A single tyrosine, set in a helix of the heme-degrading monooxygenase IsdG from Acholeplasmataceae, lay at the center of the site covered by this nanobody. All the structures described here were modeled, and every effect on binding is an estimate that no experiment has checked.

Target sequence: MFVIVRTMKVEKGYIDSFKERFSKTSPLLKSPGFIKRELLVSTKDKDFDIIQMMIYFKDKKAFYVWEGSPEHIALHRNKDDEHNKKPEGIIEAKRETFEVIATQEHE

Starting nanobody: QWQLVESGGGLVQAGGSLRLSCTASGFTFRNFRPGWYRQTAGNEREWVAFIFPNGDTDYADSVKGRFTISRDNAKNTVYLQMNSLKPEDTAVYYCAAFPDYSGGQSWGQGTPVTVSS

This is the structural model for those sequences.
Amino acid sequence: MFVIVRTMKVEKGYIDSFKERFSKTSPLLKSPGFIKRELLVSTKDKDFDIIQMMIYFKDKKAFYVWEGSPEHIALHRNKDDEHNKKPEGIIEAKRETFEVIATQEHE
Amino acid sequence: QWQLVESGGGLVQAGGSLRLSCTASGFTFRNFRPGWYRQTAGNEREWVAFIFPNGDTDYADSVKGRFTISRDNAKNTVYLQMNSLKPEDTAVYYCAAFPDYSGGQSWGQGTPVTVSS
Repeated sequence: MFVIVRTMKVEKGYIDSFKERFSKTSPLLKSPGFIKRELLVSTKDKDFDIIQMMIYFKDKKAFYVWEGSPEHIALHRNKDDEHNKKPEGIIEAKRETFEVIATQEHE
Repeated sequence: QWQLVESGGGLVQAGGSLRLSCTASGFTFRNFRPGWYRQTAGNEREWVAFIFPNGDTDYADSVKGRFTISRDNAKNTVYLQMNSLKPEDTAVYYCAAFPDYSGGQSWGQGTPVTVSS
């Protein structure tokens, strides 16, 4: 399993807008080997919030297929699309990738 | 703004070799995973090869052992050495890089490769 983690440090007051953006449908949800995506939040810092988007693929090759897909390319060609606009309130952002090397589940 | 400039495509006979080059401006390959896709008429782009910041590489099964991806970080350039070319390697080859959250992706204009039998 291959996981993309997008971590955003955001100004207070923007959580609902990120949730709204995330709730819209995406061609990603239909891409071969896509498993799920999750939006996580931490509000414990008094000055900012942390938002993480977790995107799960079967393997890294499924992610390469998505990156090169016509659906993904089309999303990035529309300058008015939210995919091409920086969301308001972002202070910092980064992307990291991980391979899942071990898993335990409730028995 | 970020741009990718490709070169090295052309016509070659089966069994021959070509070397593709891709130079980036506006961003640095060092921290990204640049690579190559190819596309035949009427089909989706298929990934060919990628190179990671640590030097690790990935290849599509159809090119493994024949193609080699490499990079020169000082020149901000990635290369695809294509050996033992076959007619089925005929395609437009695209250099690609995918910066993360900025909503951007960068593709070269494509460089056509024709392998004649």

Numbering runs sequentially along each chain and follows no antibody scheme. The tyrosine, target Tyr64, was surrounded by the binder's Arg33, Tyr37, Trp47, Phe50 and Asp58. Arg33 also formed a salt bridge with target Glu67, and Asp58 formed one with target Lys60. The binder's framework covered target Gly68, Pro70 and Ile73, while its CDR3 loop reached target His76 and a strand carrying Arg95. Each mutant was built on the best design so far, called the template, and compared with it. All changes were in the binder.

The first mutant was Phe52His/Tyr101Asp. Phe52, in CDR2, had only grazed target Tyr64, and Tyr101, in CDR3, had rested against target Ala93. Predicted binding was improved, and the mutant became the template. His52 now hydrogen-bonded to target Tyr64, using polar chemistry that a phenyl ring lacks. The backbone of Asp101 paired with that of target Arg95, and the backbone of binder Pro99 also bonded to that arginine, while binder Phe98 lost contact with target His72. The new hydrogen bonds may have contributed, but neither change could be credited alone.

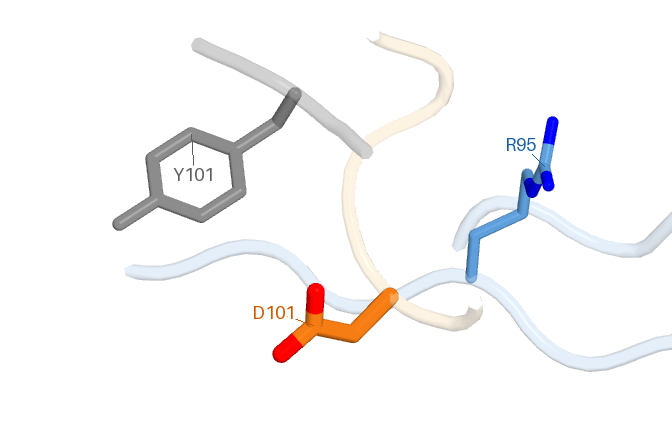
Tyr101Asp beside target Arg95, with the old binder laid onto the new pose; close-ups show the old side chain in gray, the new one in orange and target residues in blue. Dashes in these pictures mark polar contacts in a single prediction; the discussion ignores those that don't recur across predictions.

Ser102Thr altered a CDR3 serine that had brushed target Arg95. It was predicted to be harmless but brought no gain, so the template kept serine. Threonine made no lasting contact with the target, and there had probably been little to lose.

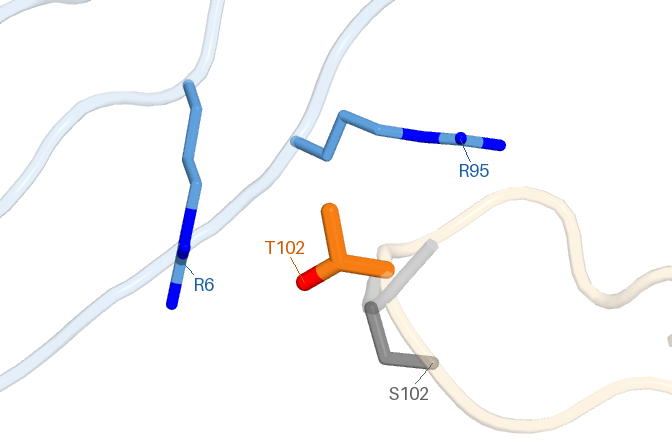
Ser102Thr, shown with target Arg6 and Arg95.

His52Asp/Asp101Thr replaced the histidine bonded to target Tyr64 and the aspartate whose backbone paired with target Arg95. This mutant was expected to be a much weaker binder and was dropped. It could not be placed reliably on the target, so its contacts were unknown. A short, charged Asp52 may have been a poor neighbor for the tyrosine ring and for binder Asp58, although the two changes were not separated.

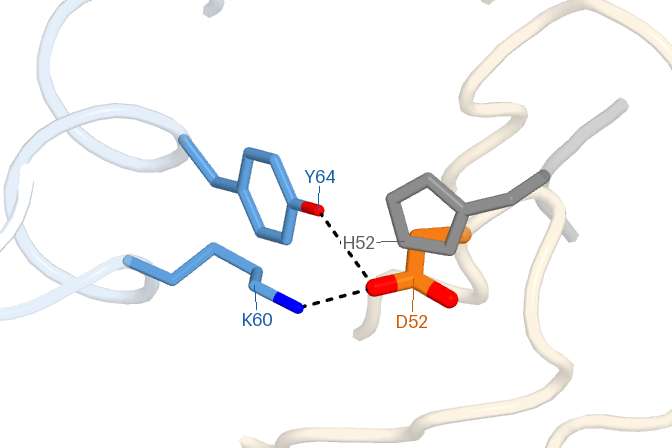
His52Asp, shown with target Lys60 and Tyr64.

Tyr59Phe removed the hydroxyl from a CDR2 tyrosine at the fringe of target Lys61. Predicted binding was essentially unchanged, and the template stood. Phenylalanine made the same marginal contact, suggesting that the hydroxyl did little for the interface.

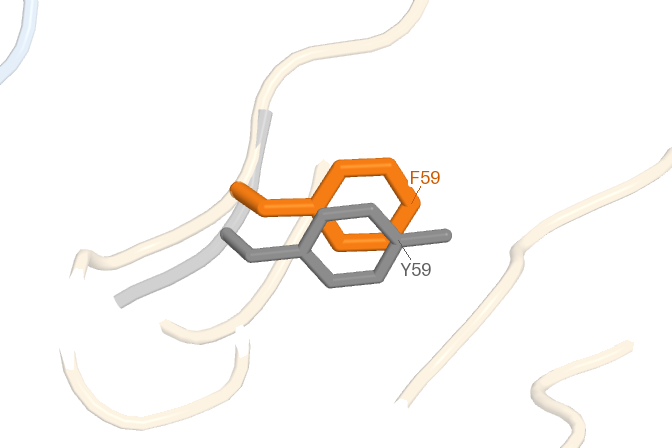
Tyr59Phe, with no target residue near enough to draw.

In Arg33Trp/Gln105Glu, the outgoing CDR1 arginine had lain against target Tyr64 while pairing with Glu67, and the CDR3 glutamine had leaned on target His76. The mutant underperformed badly in silico and was set aside. No dependable binding arrangement emerged. Tryptophan cannot form a salt bridge, which made the loss of Arg33 a plausible cause, though the added negative charge at position 105 could also have mattered.

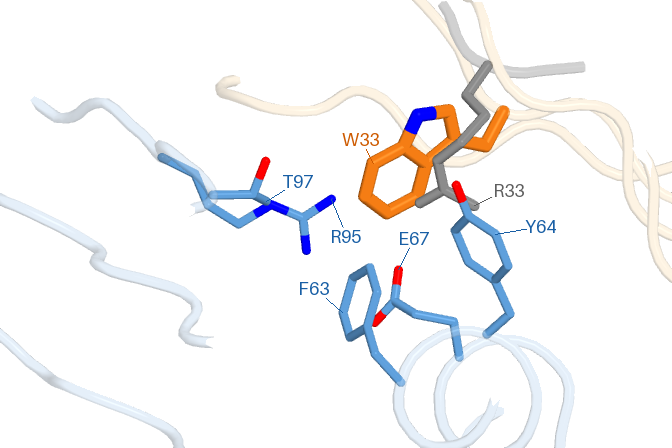
Arg33Trp among target Phe63, Tyr64, Glu67, Arg95 and Thr97.

His52Met/Gly103Tyr exchanged the histidine partner of target Tyr64, along with a CDR3 glycine that had skimmed target His72, His76 and Arg95. Together the changes were expected to hurt, and neither was kept. The position of the binder became uncertain. Methionine is a poor hydrogen-bonding partner, and tyrosine needs far more room and allows fewer backbone shapes than glycine, so either could have been responsible.

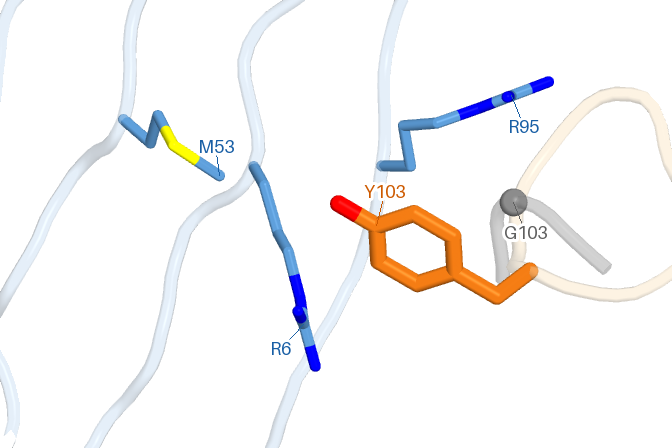
Gly103Tyr, shown with target Arg6, Met53 and Arg95.

Arg33Asp/Phe50Gln changed two residues that had pressed against target Tyr64, the arginine also bridging to target Glu67. Predicted binding was sharply reduced, and the template was retained. With no trustworthy model of this complex, the reason could only be inferred. Aspartate would put a negative charge near the target's glutamate, while glutamine would remove an aromatic surface from beside its tyrosine.

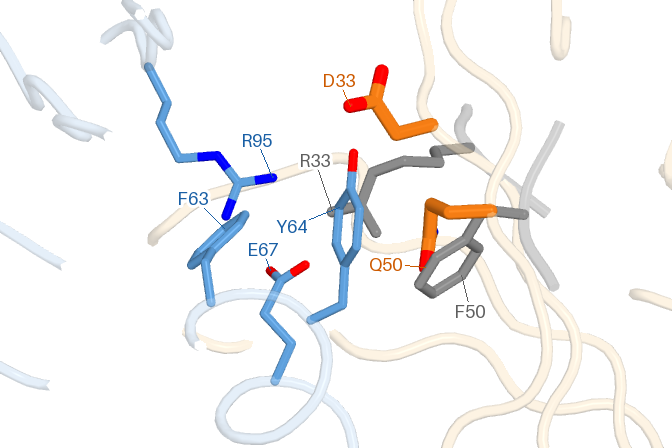
Arg33Asp/Phe50Gln, shown with target Phe63, Tyr64, Glu67 and Arg95.

Asp101Gly stripped the side chain from the residue whose backbone bonded to target Arg95. The mutant performed about as well as the template in silico and was not adopted. Glycine kept only a faint contact with that arginine. Apparently neither the carboxylate nor the backbone hydrogen bond was essential, a reminder that a visible contact need not contribute much.

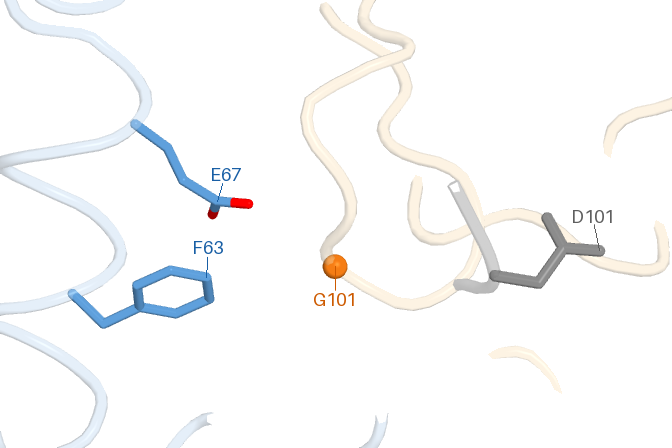
Asp101Gly with target Phe63 and Glu67, the old binder laid onto the new pose.

Tyr59His put a smaller, more polar ring where tyrosine had lightly touched target Lys61. It was expected neither to help nor to hurt, and tyrosine stayed. Histidine met the lysine just as lightly, consistent with a peripheral position that accepted different rings.

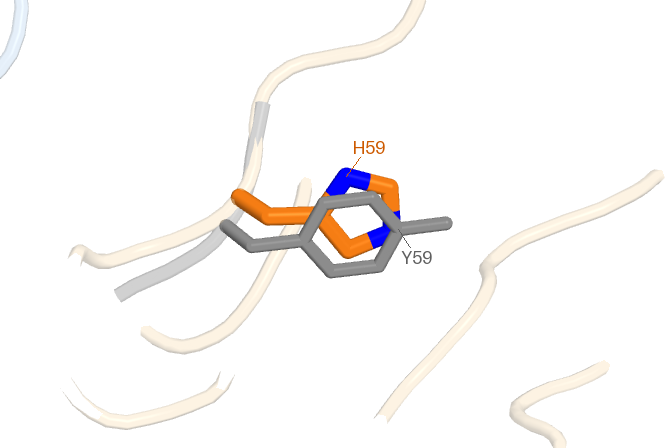
Tyr59His, with no target residue within drawing distance.

Asp58Asn changed the CDR2 aspartate that had nestled against target Lys60 and Tyr64, forming a salt bridge to the first and a hydrogen bond to the second. It was predicted to be very harmful and was rejected. The mutant had no convincing placement on the target. Because asparagine is nearly the same size as aspartate but neutral, the result pointed to the charged carboxylate, which can attract a lysine while accepting a hydrogen bond from a tyrosine.

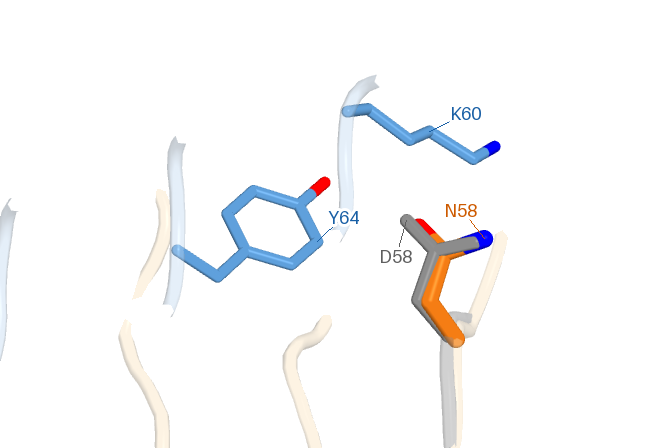
Asp58Asn with target Lys60 and Tyr64, the mutant laid onto the earlier design's pose.

Gln105Ser shortened the side chain resting on target His76. Predicted binding stayed about level, so the template was left alone. Serine gave up the histidine for a glancing contact with target Asp80, and binder Glu44 and Arg45 came away from target Pro70 and Ile73. Glu44 also left the like-charged target Glu71. Either this edge contributed little, or reduced repulsion offset the lost packing.

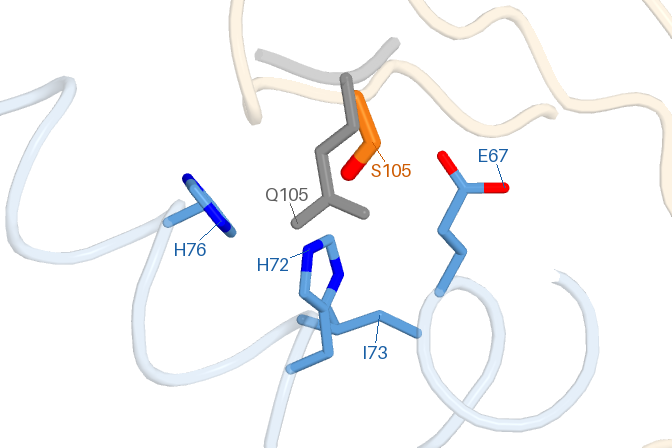
Gln105Ser, shown with target Glu67, His72, Ile73 and His76.

Asp101Phe placed a large nonpolar ring at the position that shared a backbone hydrogen bond with target Arg95. The mutant was expected to bind about as well as the template and was not carried forward. Phenylalanine lost that bond and only skirted target Arg6, Ala93 and Arg95. Since aspartate, glycine and phenylalanine all served similarly, His52 looked the likelier source of the first mutant's gain, although Phe52His was never tried alone.

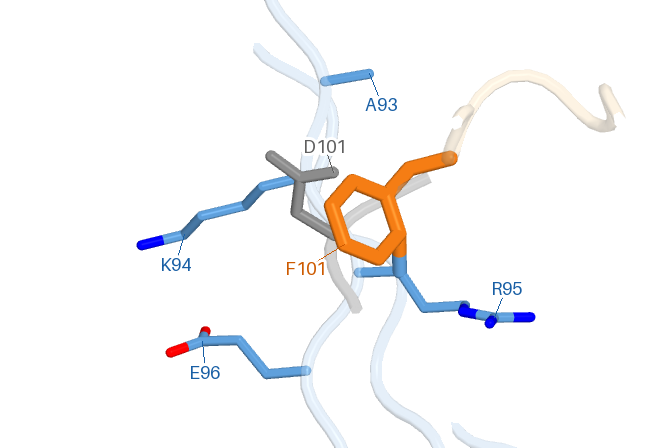
Asp101Phe with target Ala93, Lys94, Arg95 and Glu96, the old binder laid onto the new pose.

Pro34Met replaced a CDR1 proline that had no consistent contact with the target. This mutant outperformed the template in silico and took its place. Methionine made no consistent contact either, and the hydrogen bond from the backbone of binder Pro99 to target Arg95 disappeared, so the contacts did not explain the gain. This position usually points into a nanobody's core and often holds methionine, which may have better supported the loop carrying Arg33.

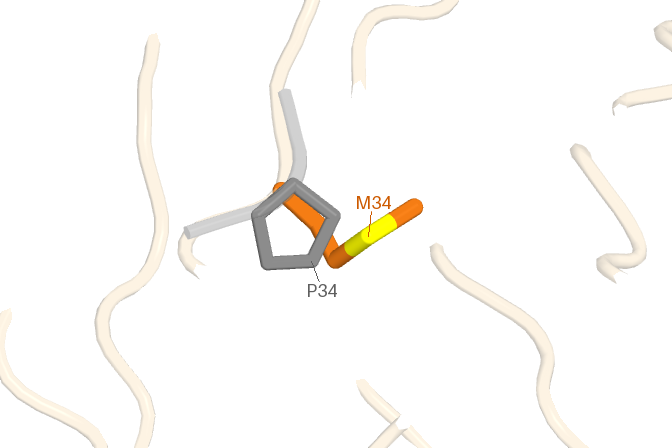
Pro34Met, with no target residue close enough to show.

Asp58Trp put the bulkiest side chain in place of the aspartate linking target Lys60 and Tyr64. Predicted binding was greatly reduced, and aspartate was kept. No well-defined complex was obtained. Crowding was possible, but the similar result with the much smaller asparagine suggested that losing the carboxylate was enough.

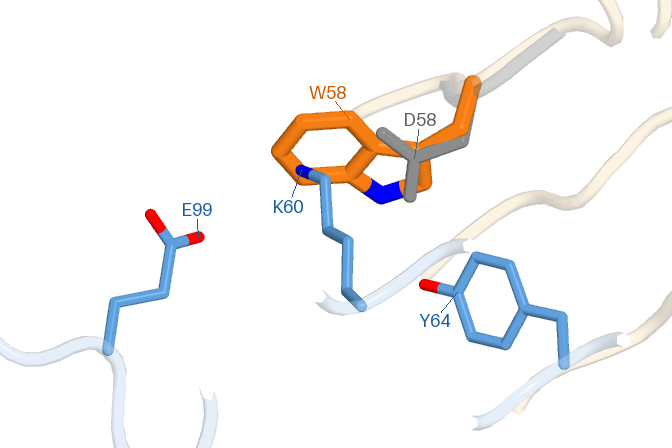
Asp58Trp with target Lys60, Tyr64 and Glu99, the mutant laid onto the earlier design's pose.

Pro99Ser changed a CDR3 proline that by then only brushed target Arg95. The mutant was expected to be a stronger binder and became the new template. Serine touched the arginine just as faintly, and binder Asp100 now sat near target Glu67, a normally unfavorable pairing of like charges. The contacts again offered no explanation. Releasing the backbone from proline's ring may have let the loop settle more comfortably.

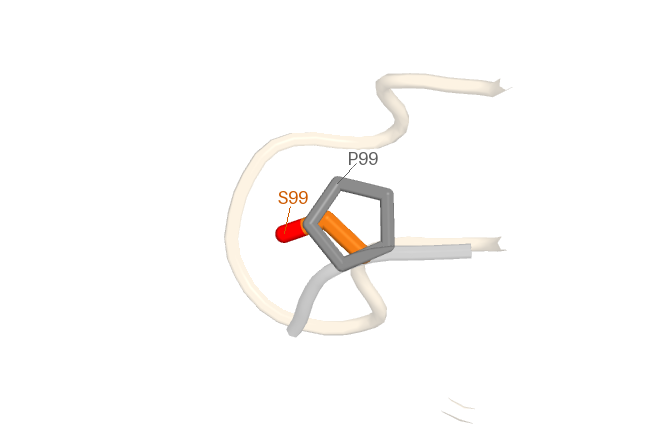
Pro99Ser, with no target residue near enough to appear.

Asp58Tyr exchanged the aspartate, still bonded to target Lys60 and Tyr64, for a ring bearing a hydroxyl. It was expected to hurt considerably and was discarded. Tyr58 lay against target Lys60 and hydrogen-bonded to it, but the salt bridge and the contacts with target Tyr64 were gone. A new salt bridge between binder Asp100 and target Arg95 did not make up the difference. A neutral hydrogen bond seemed a poor substitute for a carboxylate serving both partners.

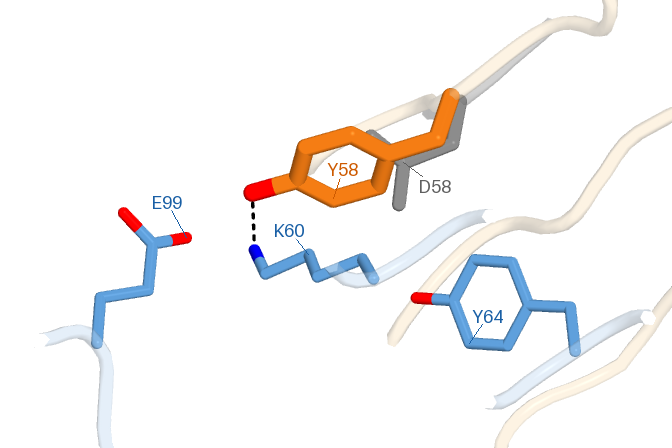
Asp58Tyr, shown with target Lys60, Tyr64 and Glu99.

Asp58Arg/Phe98Arg introduced arginines at the aspartate facing target Lys60 and Tyr64 and at a CDR3 phenylalanine lying against target Glu67. The pair was predicted to be severely harmful, and the template remained. How this mutant would sit on the target was unclear. Turning attraction to the lysine into repulsion would fit the other results at position 58, but the share due to Phe98Arg was unknown.

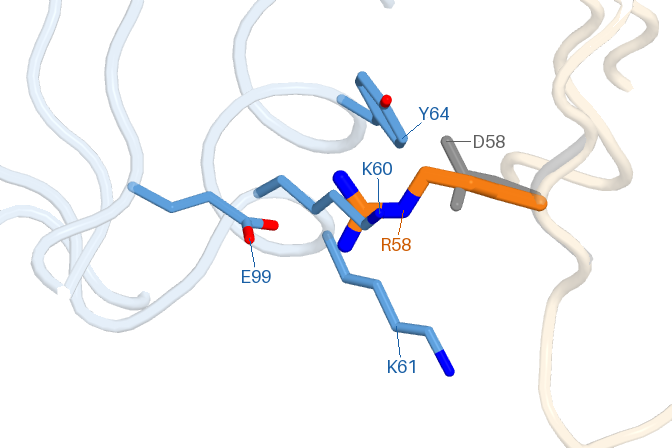
Asp58Arg with target Lys60, Lys61, Tyr64 and Glu99, the mutant laid onto the earlier design's pose.

The best design overall was Pro34Met/Phe52His/Pro99Ser/Tyr101Asp. It was expected to be a much stronger binder than the starting nanobody, though its interface was modeled with only moderate confidence. It kept the original contacts around target Tyr64 and added the His52 hydrogen bond. It also showed hydrogen bonds from the backbones of binder Asp100 and Asp101 to target Arg95, and a salt bridge from binder Asp61 to target Lys61.

Final sequence: QWQLVESGGGLVQAGGSLRLSCTASGFTFRNFRMGWYRQTAGNEREWVAFIHPNGDTDYADSVKGRFTISRDNAKNTVYLQMNSLKPEDTAVYYCAAFSDDSGGQSWGQGTPVTVSS

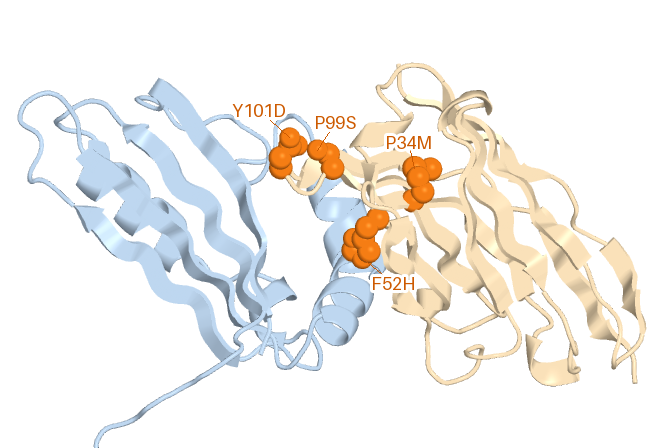
The whole final complex, with the target in pale blue, the binder in pale orange and the side chains that differ from the start as orange spheres.

For this target, the predictions favored a binder that enclosed Tyr64 and paired with the charges on either side of it. The clearest preference was for aspartate at binder position 58, serving target Lys60 and Tyr64 at once. Arg33 opposite target Glu67, a hydrogen-bonding histidine at 52 and an aromatic ring at 50 also appeared worth keeping, though the evidence for each came from double mutants. Binder Tyr37, Trp47 and Trp107 supplied further aromatic packing but were never varied. Methionine at 34 and serine at 99 were favored over proline, possibly through their effects on loop shape, while positions 59, 101, 102 and 105 tolerated the single changes tried. The predictions argued against disturbing the binder residues around the target's tyrosine, and above all against replacing Asp58 with a neutral, bulky or positive side chain.